The target is a C40 family peptidase from Streptomyces.

Target sequence: TELGKKKTEVQSKLGAAQKLLNTLTAEEKAQLAEEEERATRASEREVLKATSTDTGSSAPVGSGSGRAGAAFAAAQSKIGTPYVYGATGPSSFDCSGLTSWAYSQAGVGIPRTSEAQTGAGTRISSMGDLQVGDLVFFFNDLHHVGLYAGNGQVLHAPRTGTVVRYESMSTIGGPFMFGVRV

Starting binder sequence: SSEEEEEEEEAFTEEEIQEMASEADEMMSIAERLMRRLKNDPERQRQLRAAKRSLQHIKRILRNL

This is the structural model for those sequences.
Amino acid sequence: TELGKKKTEVQSKLGAAQKLLNTLTAEEKAQLAEEEERATRASEREVLKATSTDTGSSAPVGSGSGRAGAAFAAAQSKIGTPYVYGATGPSSFDCSGLTSWAYSQAGVGIPRTSEAQTGAGTRISSMGDLQVGDLVFFFNDLHHVGLYAGNGQVLHAPRTGTVVRYESMSTIGGPFMFGVRV
Amino acid sequence: SSEEEEEEEEAFTEEEIQEMASEADEMMSIAERLMRRLKNDPERQRQLRAAKRSLQHIKRILRNL
């Protein structure tokens, strides 16, 4: 029938578009995973240098603005700190607790919950436009947030049983939705 | 629930229309992001533009239901 034909056409076109986008996104994800492993090693080397010298901070490669850079540095200082649901630091964090604490160390208040943090600044739709320290949001319900660490990496408090750490944005287990520049 | 297998003449429900329109919008946003990232790849540009046109056509169909 006419309605049956339109229904089939819609479903077919959505399916074809989704298949193409999944393919291109998977290619992008594979490329970023390689770059992210390299960036993780570089970031770990940067942290080790900071802890072994007391001569001052090293600027992150491709550093963001002053407050984003300061927030990112604050979050870096907490690598290894345990995840605890509802925690806001300094001795334990959940995902949005880490980001809110980090920005508070830079002198900027952002909301406590990940969903509310989506309004903390300017939306960034493209991963290519992200800068170190930007908030990055994941999953369709926006329940997870971290700080962009460059090269497709996020610095975040992932979940119970883990610690504040770098992670590839491709391994988060849900889609990147957008970033926010505070 | 499982005993109704009448799929041939069923109109889309309002919830189905809304979901498909929302999916189409999300997919157009993803396509635009990929077009910016892949701007030096003419083949992918062609594919993504065609996908965007299909998604726009879907939204037009959905509005006329």
């Amino acid at each position: 029938t006419e309605l049956g034909k339109k229904k089939t056409e819609v479903q077919s076109k959505l399916g074809a578009a989704q298949k193409l986008l999944n393919t291109l996104t998977a290619e992008e994800k594979a490329q970023l995973a390689e770059e992210e492993e390299r960036a993780t090693r570089a970031s770990e080397r940067e942290v080790l240098k900071a802890t072994s010298t007391d001569t001052g901070s090293s600027a992150p490669v491709g550093s963001g603005s002053g407050r984003a850079g300061a927030a990112f540095a604050a979050a870096q200082s907490k690598i290894g700190t345990p995840y605890v649901y509802g925690a806001t630091g300094p001795s334990s964090f959940d995902c949005s607790g880490l980001t809110s604490w980090a920005y508070s160390q830079a002198g900027v208040g952002i909301p406590r919950t990940s969903e509310a943090q989506t309004g903390a600044g300017t939306r960034i739709s493209s991963m290519g436009d992200l800068q170190v320290g930007d908030l990055v949001f994941f999953f369709n319900d926006l329940h997870h947030v971290g700080l962009y660490a460059g090269n497709g990496q996020v610095l975040h408090a992932p979940r119970t049983g883990t610690v504040v750490r770098y992670e590839s944005m491709s391994t988060i287990g849900g889609p990147f939705m957008f970033g926010v520049r505070v | 629930s499982s005993e109704e297998e009448e799929e041939e003449e069923e109109a889309f429900t309002e919830e189905e229309i809304q979901e498909m329109a929302s999916e189409a919008d999300e997919m157009m946003s993803i396509a635009e992001r990929l077009m910016r990232r892949l701007k030096n790849d003419p083949e992918r540009q062609r594919q993504l533009r065609a996908a965007k046109r299909s998604l726009q056509h879907i939204k037009r169909i959905l509005r006329n239901l």

All structures and binding changes described here are computational predictions, not laboratory measurements.

## Round 1

Here the binder swaps R33K/L38M/L48M/A51I are examined. Predicted binding is diminished, and the starting design remains the baseline. In that design, R33 forms a salt bridge with target E28 and L48 rests against target L24. The variant has no reliable pose, so the loss cannot be traced to any one swap.

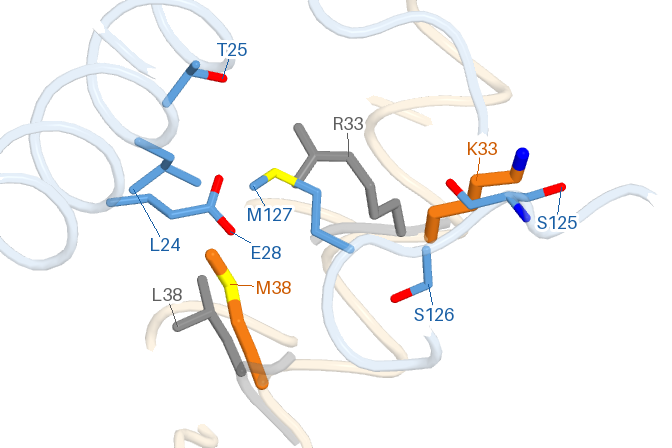
R33K/L38M overlaid on the baseline pose near target L24, T25 and E28, with old side chains gray, new ones orange and target residues blue. In every panel, a dashed line is a polar contact in that particular model; a bond that most other predictions lack is treated as absent in the text.

## Round 2

Carrying S22R/S29I, the binder is expected to attach more firmly, and this becomes the baseline. Neither helix 2 position touches the target consistently before or after, so contacts do not explain the gain.

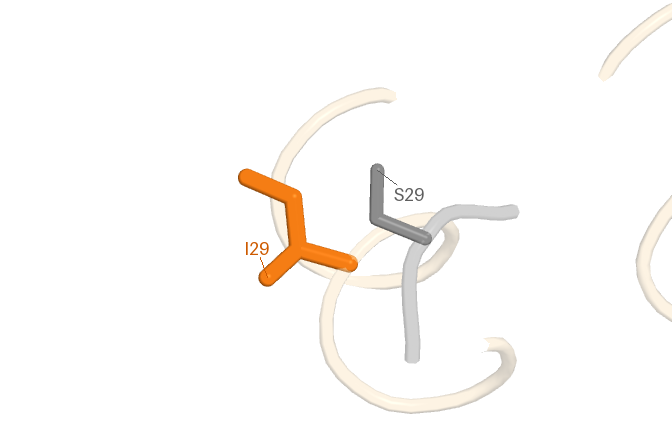
S29I, with no target residue near enough to draw.

## Round 3

The R33H/L34S variant, built from the baseline, is the weaker predicted binder and is discarded. No dependable pose emerges. Histidine is a short, mostly neutral substitute for the arginine paired with target E28, and serine lacks the bulk that L34 lays against target L24 and E28. Either could matter.

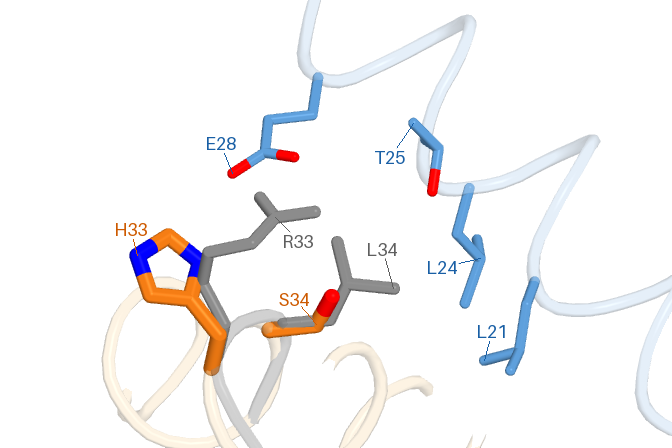
R33H/L34S overlaid on the baseline pose near target L21, L24, T25 and E28.

## Round 4

E10Q/L55E is predicted to be strongly unfavorable and is dropped. Binder E10 hydrogen-bonds to target K7 through backbone, while L55 in helix 3 lies against target A17. A charge on that nonpolar surface is a plausible cause, though the variant's placement is uncertain.

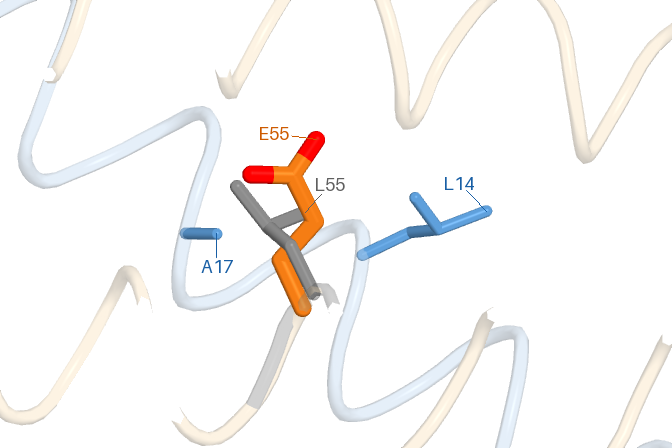
L55E overlaid on the baseline pose near target L14 and A17.

## Round 5

The E4A/F12V variant brings no clear predicted gain or loss, and the baseline stands. Binder position 4 has no stable contact either way, and the smaller V12 gives up the loop's packing on target K7. Binder H57 also loses its hydrogen bond to target E9, while L65 reaches target L3, perhaps compensating.

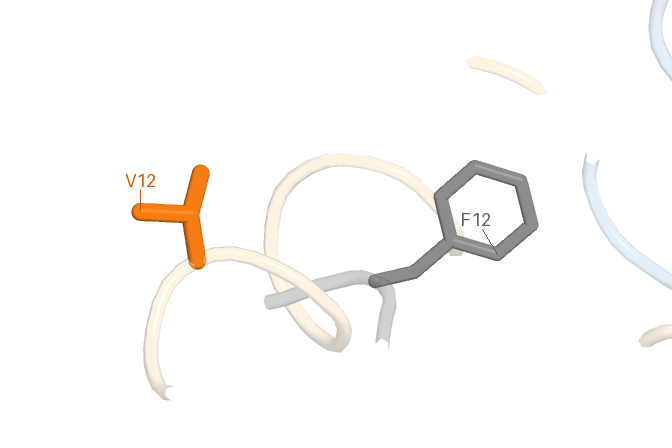
F12V, with the old binder overlaid on the new pose and no target residue in range.

## Round 6

M27N/L65I leaves predicted binding essentially unaltered and is not adopted. Binder M27 spans target L14, A17, Q18 and L21. Asparagine keeps L21 and hydrogen-bonds to Q18, possibly offsetting the lost packing. The binder's terminal residue moves from target K6 to L3.

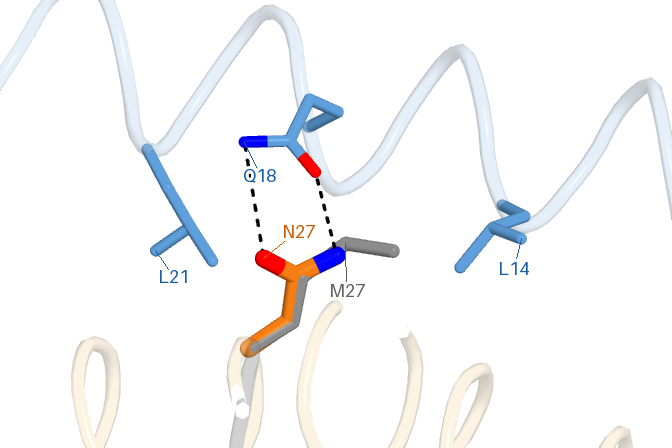
M27N near target L14, Q18 and L21, with the old binder overlaid on the new pose.

## Round 7

Here I30Y/I61M is examined. Modelled binding is diminished, so the baseline stays. Binder I30 sits against target L21, and I61 against target K6, E9 and V10. A bulky ring or a flexible methionine may fit these sites less well, but no trustworthy pose is available to check.

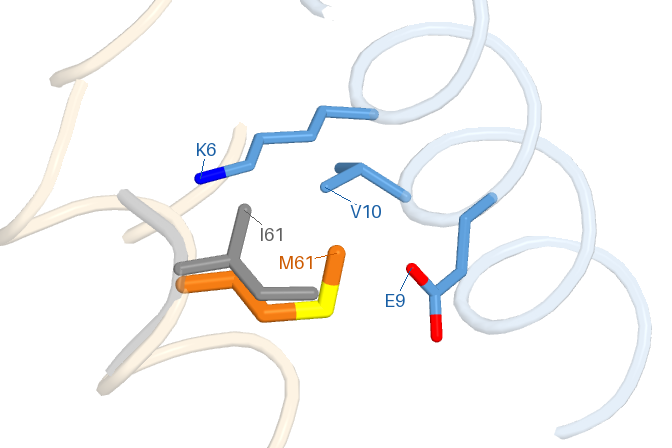
I61M overlaid on the baseline pose near target K6, E9 and V10.

## Round 8

Carrying E26D/R37L, the binder is predicted to attach far more firmly, and both swaps enter the baseline. L37 trades arginine's salt bridges with target E28 and E35 for packing on target Q31, L32 and E35. D26 meets target R159, a complementary charge, where E26 had no regular partner.

The pose shifts: binder R22 now contacts target Y85 and H143, and D25 contacts target F139. Binder R44 leaves target E27, and L48 leaves target L24. The wider footprint of helix 2 probably underlies the gain, though neither swap is tested alone.

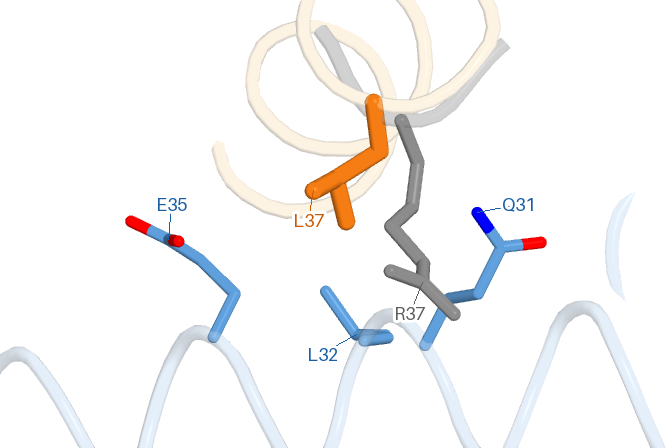
R37L near target Q31, L32 and E35, with the old binder overlaid on the new pose.

## Round 9

The A11P/D26G/I29K/L65M variant is a far weaker predicted binder than the baseline and is set aside. G26 and K29 lose the contacts with target R159 and G173, respectively, which may release helix 2 from the target's loops. P11 settles on target L3, and M65 remains peripheral. As the pose moves, binder E16 loses its salt bridge to target K7.

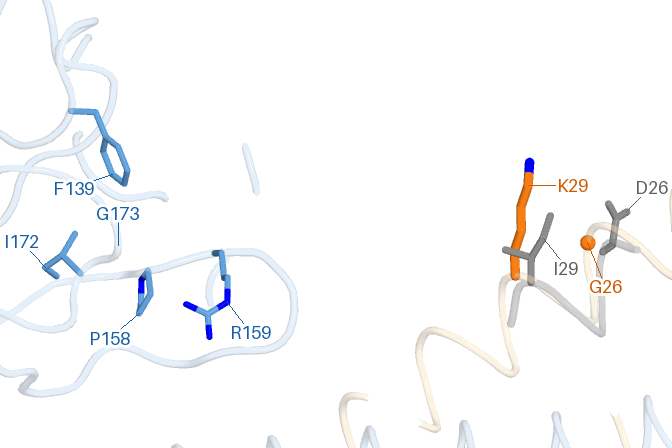
D26G/I29K near target F139, R159, I172 and G173.

## Round 10

For predicted binding, A11L/L55F is strongly unfavorable, and the baseline is kept. L11 only grazes target K7, and F55 still lies on target A17. Binder F12, E16 and R22 lose contacts with target K6, K7 and Y85, respectively, suggesting that added bulk unsettles the fit.

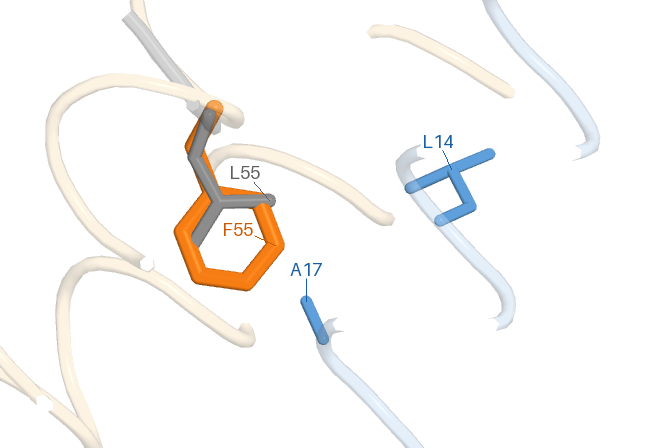
L55F near target L14 and A17.

## Round 11

The I30L/L38E/Q47N/L55I variant is predicted to bind much worse and is dropped. L30 retains target L21, but E38 puts a negative charge beside target E28, where repulsion is likely. N47 and I55 draw back from target L20 and A17, and binder R33 exchanges its salt bridge with target E167 for one with E35.

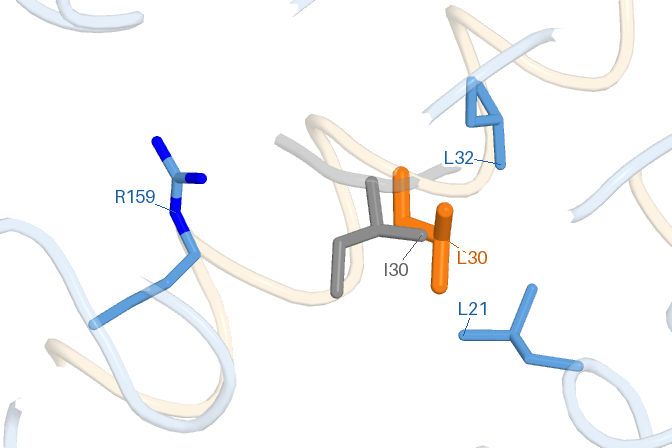
I30L near target L21, L32 and R159.

## Round 12

E19L/R44Q/I58V/L62I produces much weaker predicted binding, leaving the baseline in place. The likeliest cause is Q44, which forfeits arginine's hydrogen bonds to target T23, packing on L24 and salt bridge with E28. V58 preserves contact with target V10, K13 and L14. L19 gains packing on target Y85, while I62 loses a marginal touch on target V10.

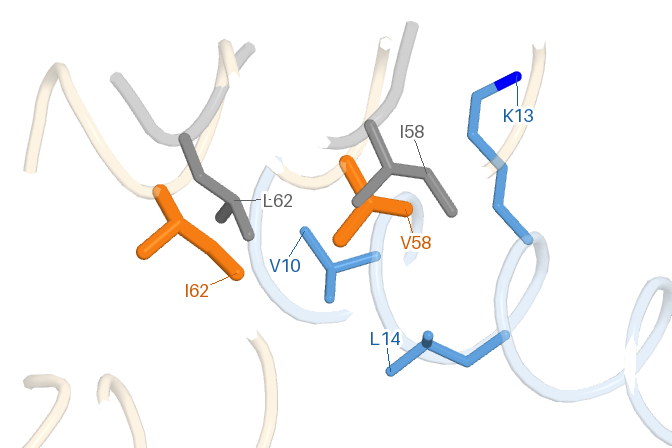
I58V/L62I near target V10, K13 and L14.

## Round 13

Here E9M/F12L/E16I/S54P is examined. Predicted binding is diminished, and the swaps are not kept. L12 loses target K6 and K7, I16 replaces the salt bridge to K7 with packing, and M9 has no stable partner. P54 contacts target K13, but proline may distort helix 3.

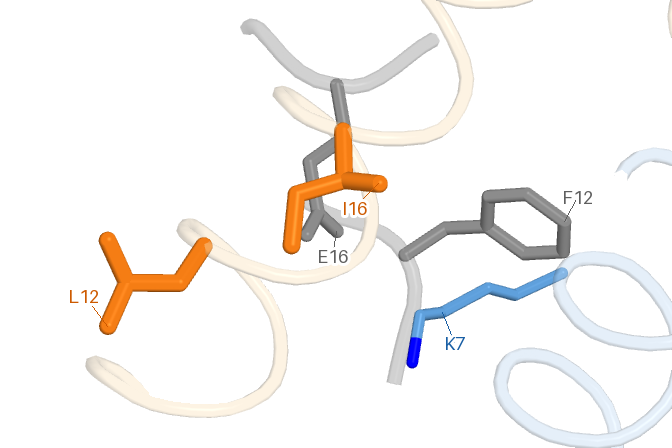
F12L/E16I near target K7, with the old binder overlaid on the new pose.

## Round 14

Carrying Q18K/L38F, the binder is expected to attach less firmly, so the baseline holds. K18 loses glutamine's faint contacts with target E115, D141 and H143 and forms no salt bridge. F38 adds target Q31 to its contact with E28, but binder R22 slips off target Y85. The two swaps' effects cannot be separated.

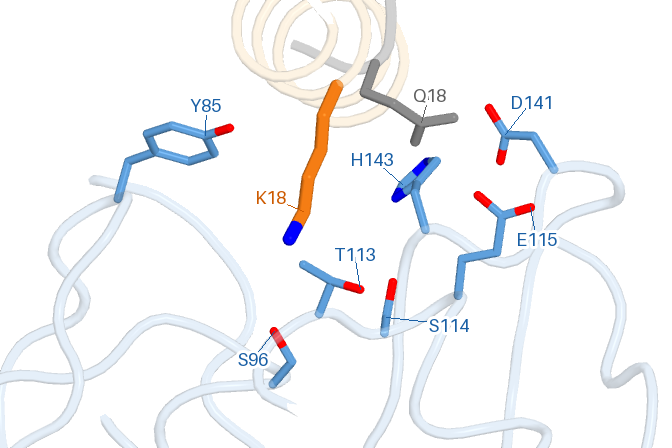
Q18K near target Y85, E115, D141 and H143.

## Round 15

The E16L/L37I variant, built from the baseline, is predicted to be neither stronger nor weaker and is not retained. I37 covers target Q31, L32 and E35 as leucine does. L16 gives up the salt bridge to target K7, which suggests that this pairing is dispensable.

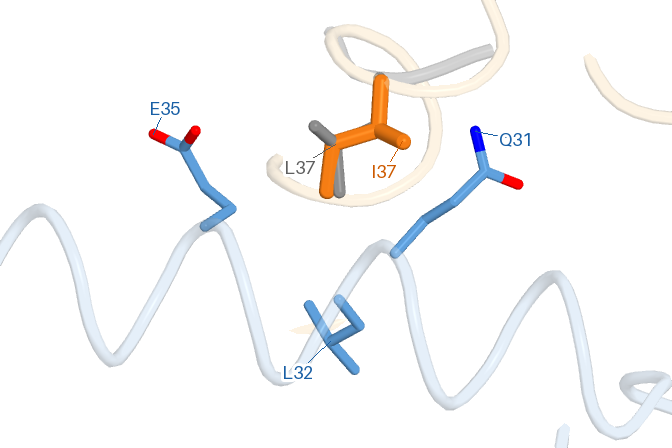
L37I near target Q31, L32 and E35.

## Round 16

A24L/I58V is strongly unfavorable in the prediction and is discarded. Binder L24 presses on target L14, which alanine only brushes, while V58 loses that residue. Binder F12, E16 and Y-free helix 2 neighbor M20 lose contacts with target K6, K7 and V10, respectively. The larger side chain at 24 may wedge the helices apart.

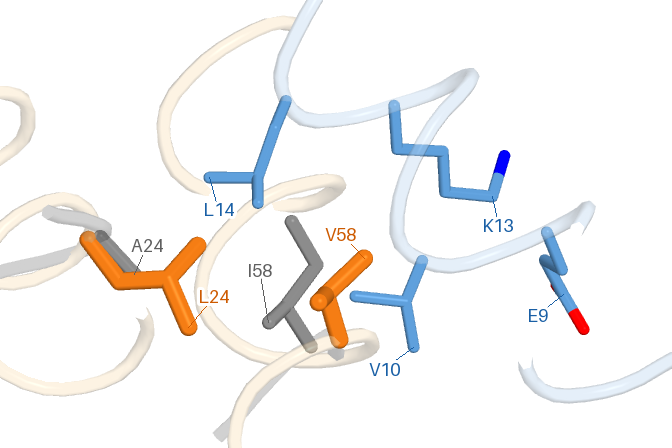
A24L/I58V near target E9, V10, K13 and L14.

## Round 17

The Q18R/M20Y/H57R/I58V variant is predicted to bind better and is kept. R18 forms the salt bridge to target E115 that lysine did not, perhaps through its longer reach. Y20 keeps methionine's packing on target V10 and L14 and adds a hydrogen bond to Q11. R57 pairs with target E9, and binder E15 gains a hydrogen bond to target Y85. V58 holds isoleucine's contacts, so the new polar interactions are the likelier source of the gain.

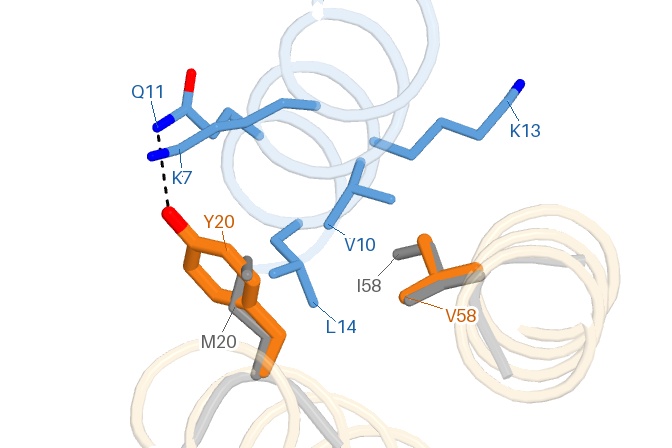
M20Y/I58V near target K7, V10, Q11, K13 and L14.

## Final design

The round 17 variant is the best overall, with a confidently modelled interface and far stronger predicted binding than the start. It carries Q18R/M20Y/S22R/E26D/S29I/R37L/H57R/I58V.

Final binder sequence: SSEEEEEEEEAFTEEEIREYAREADDMMIIAERLMRLLKNDPERQRQLRAAKRSLQRVKRILRNL

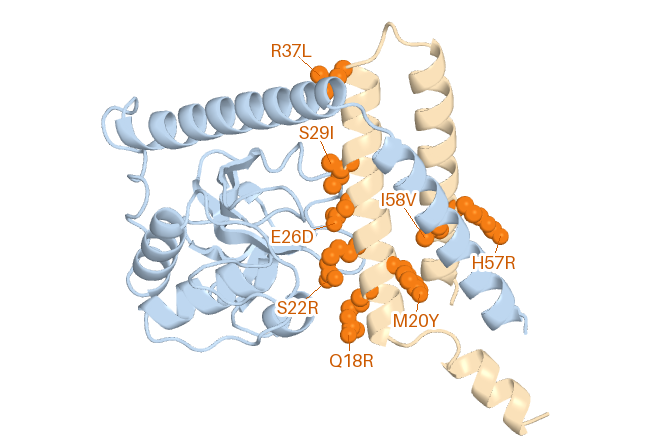
The final complex, with the target pale blue, the binder pale orange and side chains changed from the start as orange spheres.

The predictions favor nonpolar cover along the target's helical stripe of V10, L14, A17, L21 and L24, supplied by binder Y20, M27, I30, L34, L55, V58 and I61. Asparagine appears tolerated at binder position 27. They also favor leucine or isoleucine at 37 against target L32, with binder R22, D25, D26 and I29 extending onto the target's loops at H143, F139, R159 and G173. Around this core, arginines suit the target's glutamates: binder R18 with E115, R33 with E36 and E167, R44 with E28, and R57 with E9.

Most swaps are tested in groups, so the cautions are inferences. The predictions disfavor extra bulk at binder position 24, replacing L55, an acid at 38 beside target E28, proline within helix 3, and giving up the contacts of D26, I29, R33 or R44.